# Designing a minibinder against PhnG

PhnG, a protein of the phosphonate C-P lyase system in Pseudomonadota, posed a mixed chemical problem. The site combined a strand whose backbone offered hydrogen bonds, nonpolar patches on the sheet and a neighbouring helix, and scattered arginines. A 63-residue minibinder had to cover the greasy surfaces without stranding the polar groups between them. All structures and binding effects here were a model's best estimates, and none was measured.

Target sequence: MINSTTEPEQPAVAARQRWLSILARAQDTDLIACLEQAPPLPAFHWLRSPEVGLIMVQGRIGGSGSAFNLGEMTISRGSIRDVAGRIGHGYTTGRRLKSIEWIARLDAVLQDTTLAPAYLTTVIEPLAQIQQAQRQTLAGKAAATEVKFFTLETMRS

Starting binder: SLTITINTEDGTAEVVLDADDLDEDGIHIFVAEDEDNTYYYNVEIKIKNGQVTILNVFRFRKQ

The predicted pose of the binder on its target:
């Protein structure tokens, strides 16, 4: 196990990866409904105003094959700083500019260990349950669908 | 194997799907790091009958 004793960020990084994944995958209507039950979000200002961008997705067979285009994808992104100085980021597929505000603001407040439990309970965990149920339904209809996590590094010579 | 490259204005990240991955239909999430180790990218991929569709890409800063 590779853990630095001076870097508690690996557990914090894993938690942040989890809530950002859940927020990015949430349907906007579900996110809005959860926010109605959550505490008010802290005040904030934009570091990077919400904007839409494009990413290019390419494929390559084997290590030396010619690249081919798999497509372009629309993404939305933005960044905030809240009144406590915490920085939050949102980045996900689609034209989701309003959700980027909520994602970024939630990302900031969730970093505060005192405030986070309320938002975990009212927003993150309910969204996780909806997404888990959706995956179980898909597995019952289409051959055993499984979510796998793989960590890969990009290497440059 | 199939290498998928995500090209963004902030850099690139790669995901490699081997033959076992490509034979397993379903929805998969791959985690990749960009070249400069600034971001983690989560790439949600649907595989069906050897066809690959990118469903979602999100990222966060490693800091």
């Amino acid at each position: 196990m590779i853990n630095s004793t001076t870097e508690p960020e690996q557990p914090a990084v894993a938690a942040r990866q989890r809530w950002l994944s859940i927020l990015a995958r949430a349907q906007d209507t579900d996110l809005i409904a959860c926010l109605e039950q959550a505490p008010p979000l802290p005040a904030f200002h934009w570091l990077r105003s919400p904007e839409v961008g494009l990413i290019m997705v390419q494929g390559r067979i084997g290590g030396s094959g010619s690249a081919f285009n798999l497509g372009e994808m629309t993404i939305s992104r933005g960044s905030i700083r809240d009144v406590a100085g915490r920085i939050g980021h949102g980045y996900t597929t689609g034209r989701r500019l309003k959700s980027i505000e909520w994602i970024a603001r939630l990302d900031a407040v969730l970093q505060d260990t005192t405030l986070a439990p309320a938002y975990l309970t009212t927003v993150i965990e309910p969204l996780a349950q909806i997404q888990q149920a959706q995956r179980q339904t898909l597995a019952g209809k289409a051959a055993a669908t499984e979510v796998k996590f793989f960590t890969l590094e990009t290497m440059r010579s | 194997s199939l290498t998928i490259t995500i090209n963004t204005e902030d850099g690139t990240a790669e995901v490699v799907l081997d033959a076992d991955d490509l034979d397993e239909d379903g929805i998969h999430i791959f985690v990749a790091e960009d070249e400069d180790n600034t971001y983690y990218y989560n790439v949600e991929i649907k595989i069906k009958n050897g066809q690959v569709t990118i469903l979602n890409v999100f990222r966060f800063r490693k800091q």

Initially, the binder's first strand paired with target M56 to G62, while its fifth strand met target T93 and the helix bearing L20. Each round added mutations to the template, meaning the best design so far. All mutations were in the binder.

## 1. I54M/F60T

I54M/F60T was predicted to weaken binding. In the fifth strand, I54 had rested on target M73, but methionine found no steady partner. F60 had covered target V13, Q17 and L20, whereas the smaller threonine met R16 and L20. The pose shifted, and binder N56 lost hydrogen bonds to target T92 and T93. Poorer nonpolar coverage at either position could have been responsible.

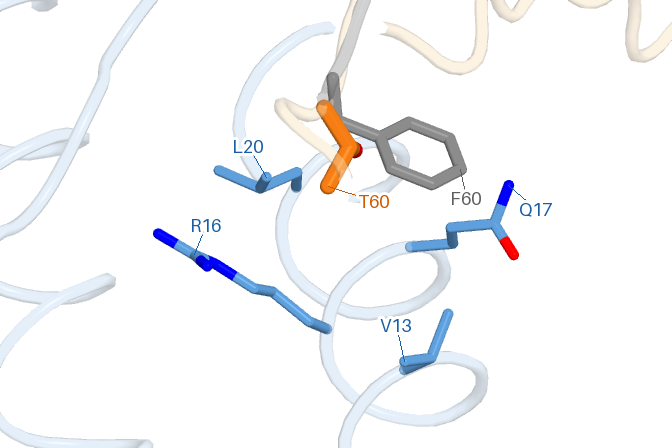
F60T beside target V13, R16, Q17 and L20, with the old side chain gray, the new one orange and target residues blue. In every panel, a dashed line is a polar contact in that particular model; the discussion ignores those that don't recur across predictions.

## 2. T12V/E33W

With T12V/E33W, predicted affinity decreased. Neither position, in the second and third strands respectively, held a steady target contact before or after, so the added hydrophobic surface found no partner. Elsewhere, binder I6 left target V57 and binder Y40 gained target Q17. These indirect changes did not clearly explain the result.

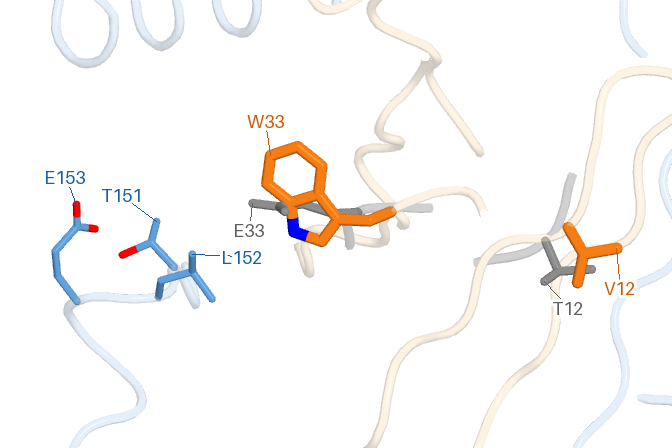
E33W and T12V, shown with target T151, L152 and E153.

## 3. L2F/F60M

L2F/F60M made the design more likely to bind, by the model. In the first strand, L2 had lain against target G59, and phenylalanine extended that contact to R60, I61, F68 and L70. Glycine's lack of a side chain plausibly left room for the ring. M60 kept target Q17 and L20 and exchanged V13 for R16 as the pose shifted. The aromatic contact was an attractive explanation, although neither mutation was tested alone. Both entered the template.

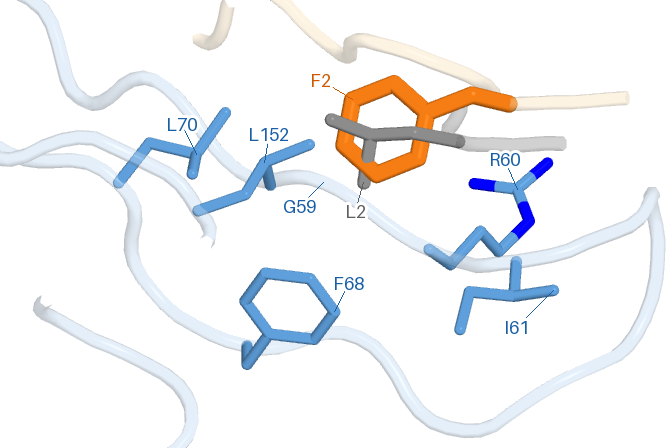
L2F with target G59, R60, I61, F68, L70 and L152.

## 4. I4F/K46P

I4F/K46P was predicted to weaken binding severely. I4, in the first strand, had only grazed target V57, Q58 and L70, and K46, in the fourth, had brushed K141 and A142. The model could not place the mutant reliably, so its contacts offered no explanation. The ring might have crowded the interface, or proline, which lacks a backbone NH, might have disrupted its strand.

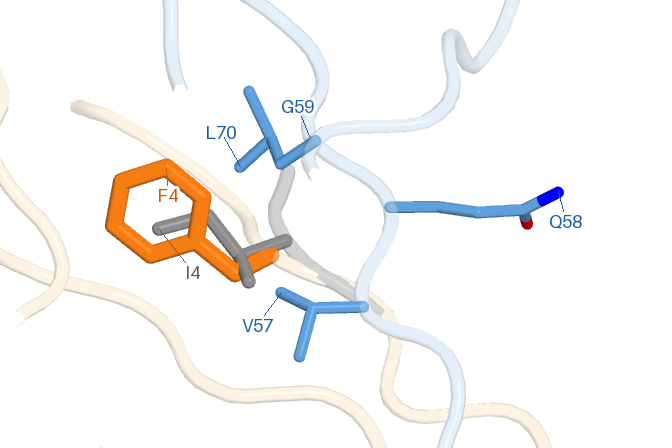
I4F near target V57, Q58, G59 and L70.

## 5. V31I

V31I left predicted affinity essentially unchanged. Both side chains only skimmed target Q17 from the third strand. The pose moved, but the extra carbon apparently found nothing useful to cover, and valine stayed.

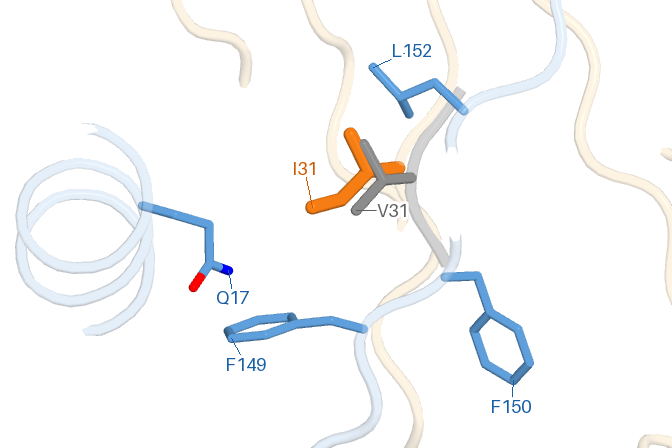
V31I with target Q17, F149, F150 and L152.

## 6. F2R/E9P

After F2R/E9P, the design was far less likely to bind, by the model, and had no dependable pose. Arginine replaced the ring that had lain among target G59, I61, F68 and L70, putting a positive charge by a largely nonpolar patch and by target R60. Proline removed the salt bridge from the binder's E9 loop to target R77. Either change could have done the damage.

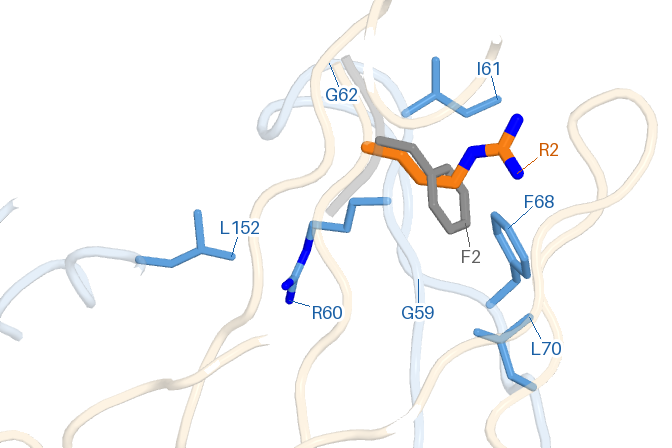
F2R amid target G59, R60, I61, G62, F68, L70 and L152.

## 7. V57I

Predicted binding was about the same with V57I. This fifth-strand residue kept its backbone pairing with target T93, while its side-chain contact moved from target I55 to T93. Binder I6 also lost target V57 as the pose adjusted. The larger side chain seemed merely to trade contacts and was not adopted.

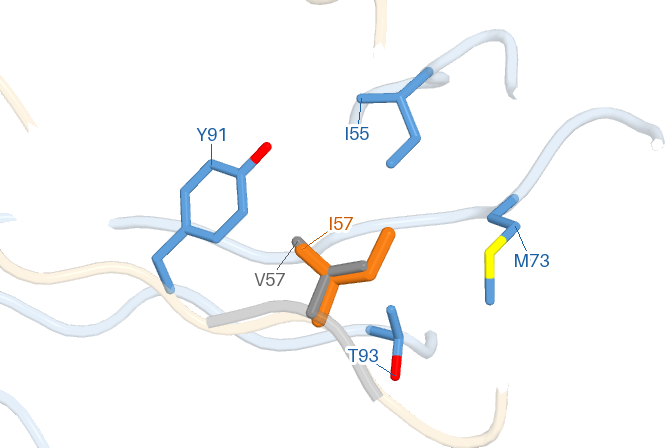
V57I beside target I55, M73, Y91 and T93.

## 8. D10S/L55E

D10S/L55E lowered predicted affinity. The loop residue D10 had been marginally in touch with target R48, and serine had no steady contact. In the fifth strand, L55 had brushed target A143, while glutamate brushed T93 in a shifted pose. Such faint contacts explained little, though losing an acid near arginine or replacing a leucine with a charge could each have been costly.

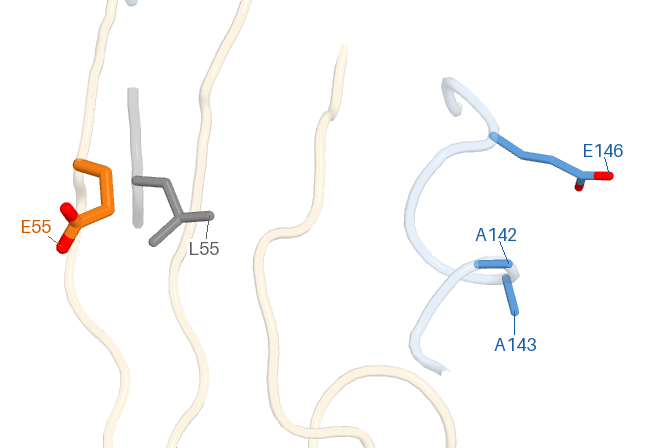
L55E with target A142, A143 and E146.

## 9. T3I/E9D

T3I/E9D made no appreciable difference to predicted binding. Like threonine, I3 paired with the backbone of target R60 and leaned on that residue. The shorter D9 preserved the salt bridge to target R77, giving up both its packing there and its closeness to the like-charged target E51. The main interactions survived, and the template was retained.

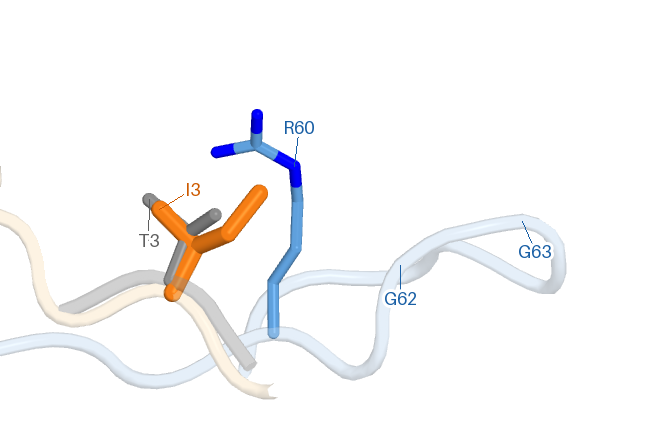
T3I next to target R60, G62 and G63.

## 10. F58V/R61F

The model rated F58V/R61F less likely to bind. From the fifth strand, F58 had spanned target L20, S21 and A24, but valine reached only A24. Position 61 contacted target H89 as either arginine or phenylalanine. Binder V57 also lost its backbone pairing with target T93. Uncovering the helix was a plausible cause, though R61F could have contributed.

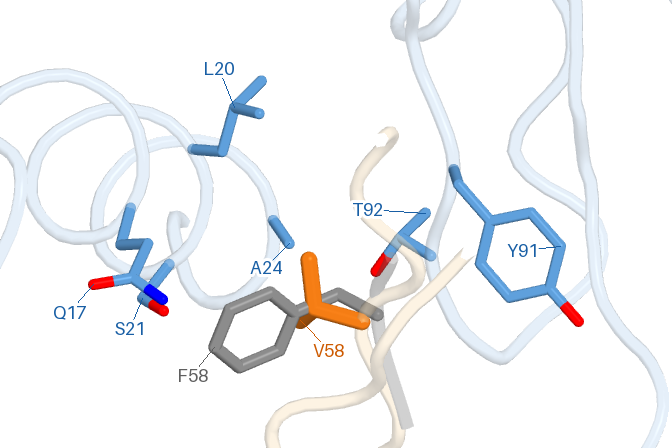
F58V facing target Q17, L20, S21, A24, Y91 and T92.

## 11. E14D

E14D was roughly neutral for predicted affinity. Glutamate in the second strand had formed a salt bridge with target R60, which the shorter aspartate did not maintain. That bridge therefore seemed to contribute little, as is common for exposed ion pairs. E14 remained.

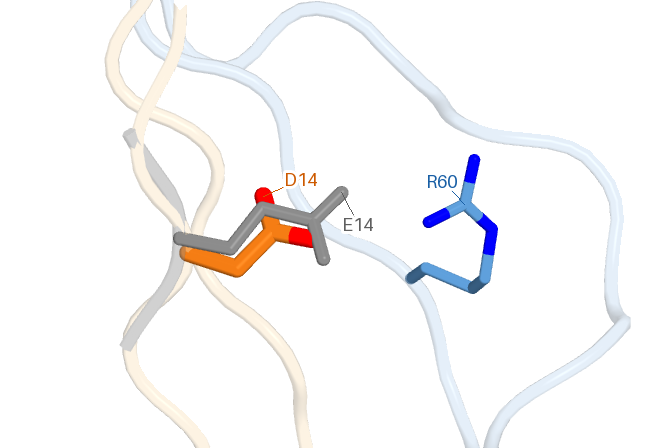
E14D and target R60.

## 12. K46M/I54N

K46M/I54N was predicted to weaken binding. M46 gained contact with target L138, where lysine had only skirted K141 and A142, but polar N54 lost isoleucine's contact with target M73. The pose shifted, costing hydrogen bonds from binder N7 to target M56 and binder N56 to target T92. As in round 1, losing M73 accompanied a poorer prediction, although a second mutation again clouded the cause.

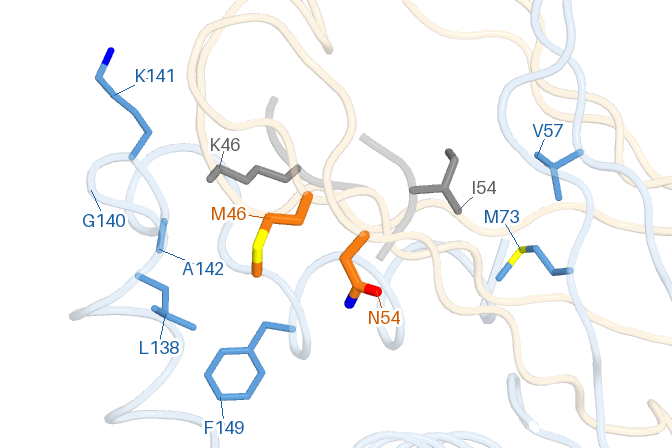
K46M and I54N, with target residues including V57, M73, L138, K141 and A142.

## 13. T3I/N7I

Predicted affinity increased with T3I/N7I. Position 3 kept its contacts with target R60. Further along the first strand, I7 surrendered asparagine's side-chain hydrogen bonds but kept the backbone pairing with target M56 and lay against both M56 and Q58. Isoleucine favors strands and could plausibly shield their hydrogen bonds from water. The neutral round 9, which included T3I, pointed toward N7I without isolating it. Both mutations were carried forward.

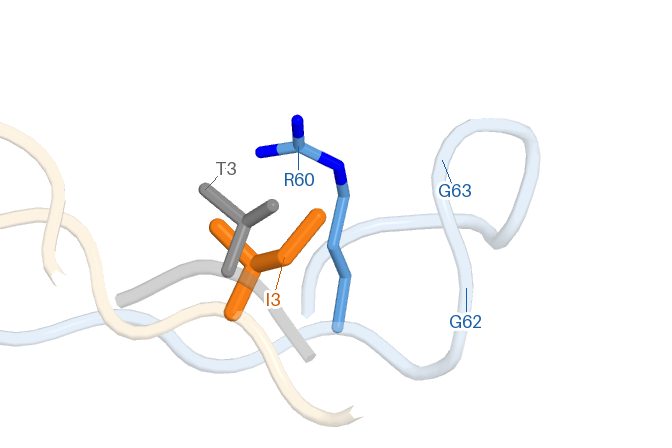
T3I alongside target R60, G62 and G63.

## 14. I54V

I54V alone was predicted to strengthen binding and joined the template. Valine retained the contact with target M73 while the pose shifted. The contacts did not reveal why it did better, but a compact, branched, nonpolar side chain may have fitted more easily. That reading also suited the longer methionine and polar asparagine, which had both lost M73.

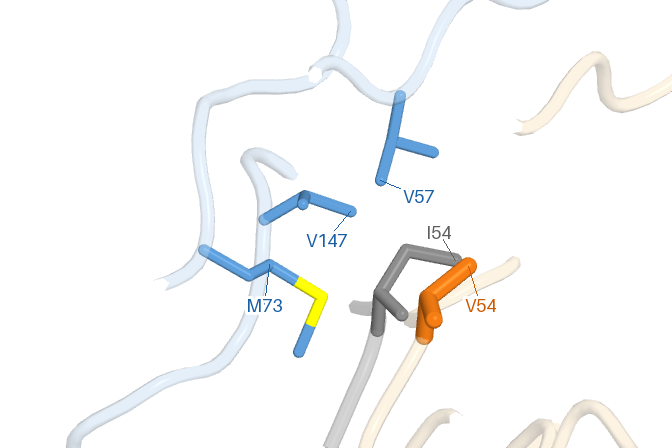
I54V near target V57, M73 and V147.

## 15. T8E

With T8E, binding became less likely, by the model. Threonine, in the first strand, had touched target I55. Glutamate kept that contact and added a salt bridge to target R77 and a hydrogen bond to Y91. However, binder I7 lost its packing against target M56, binder E44 its packing against R25, and binder N56 its hydrogen bond to A24. Those losses, or the cost of desolvating a carboxylate, may have outweighed the gains.

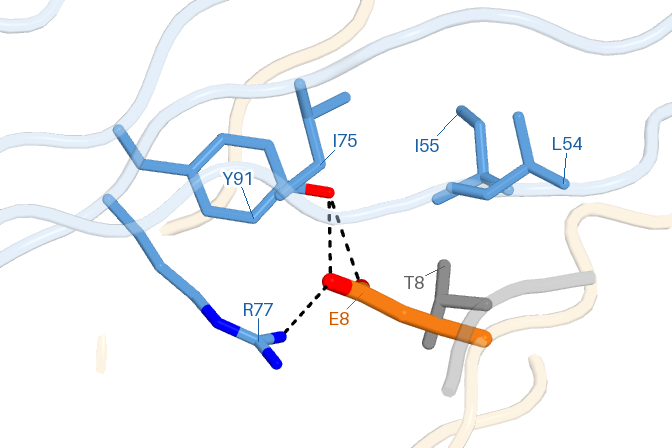
T8E among target L54, I55, I75, R77 and Y91.

## 16. V15I/I29D

V15I/I29D left predicted binding about level. In the second strand, I15 reached target F150, where valine had lacked a steady contact. In the third, I29 had grazed target S21, whereas D29 formed salt bridges with R25 and R135 and paired with the backbone of K148. Meanwhile the pose shifted, and binder N56 lost hydrogen bonds to the backbones of target A24 and T93. Gains and losses may have cancelled, and neither mutation was kept.

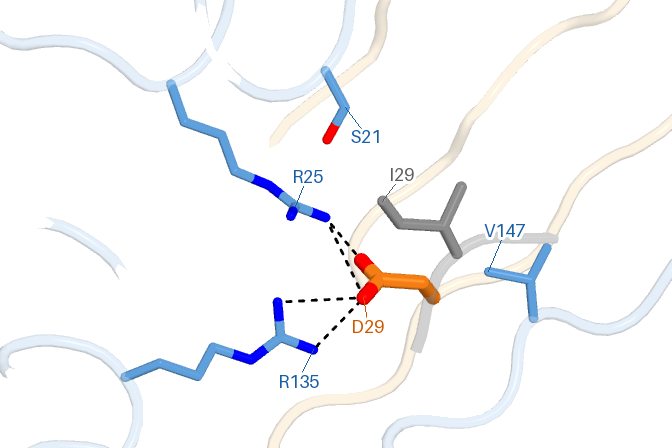
I29D with target S21, R25, R135 and V147.

## What the predictions favored

The best design came from round 14 and carried L2F/T3I/N7I/I54V/F60M. It had a confidently modelled interface and was predicted to bind far more strongly than the start.

Final binder: SFIITIITEDGTAEVVLDADDLDEDGIHIFVAEDEDNTYYYNVEIKIKNGQVTVLNVFRMRKQ

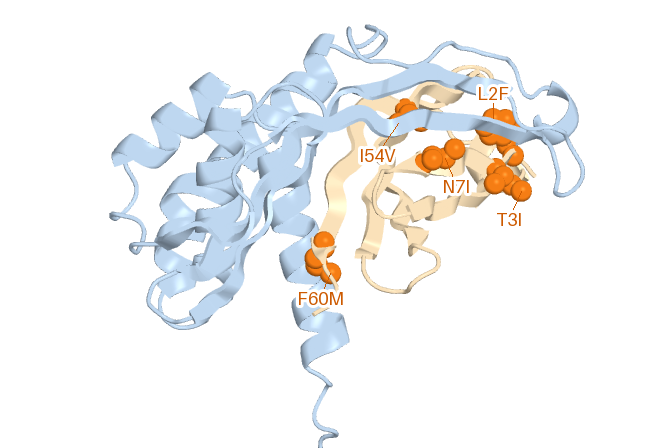
The final complex, with the target pale blue, the binder pale orange and side chains that differ from the start as orange spheres.

The predictions favored backbone pairing reinforced by well-fitted nonpolar side chains. Binder positions 1, 3, 5 and 7 paired with target G62, R60, Q58 and M56, and isoleucines suited positions 3 and 7. An aromatic ring at position 2 covered the patch around target G59, F68 and L70, finally reaching F150 and L152 too.

On the fifth strand, the clearest preference was a small branched hydrophobe at binder position 54, against target M73. Binder N56 and V57 supplied hydrogen bonds around target T93, while the bulky F58 and M60 covered the helix around target L20. An acid at binder position 9 complemented target R77.

The predictions argued against glutamate at binder position 8 and, less certainly because the mutations came in pairs, against strand proline, a bulky ring at 4, charge at 2 or 55, long or polar residues at 54, and small residues at 58 or 60. Extra salt bridges brought no predicted benefit when they came at the expense of existing packing and hydrogen bonds.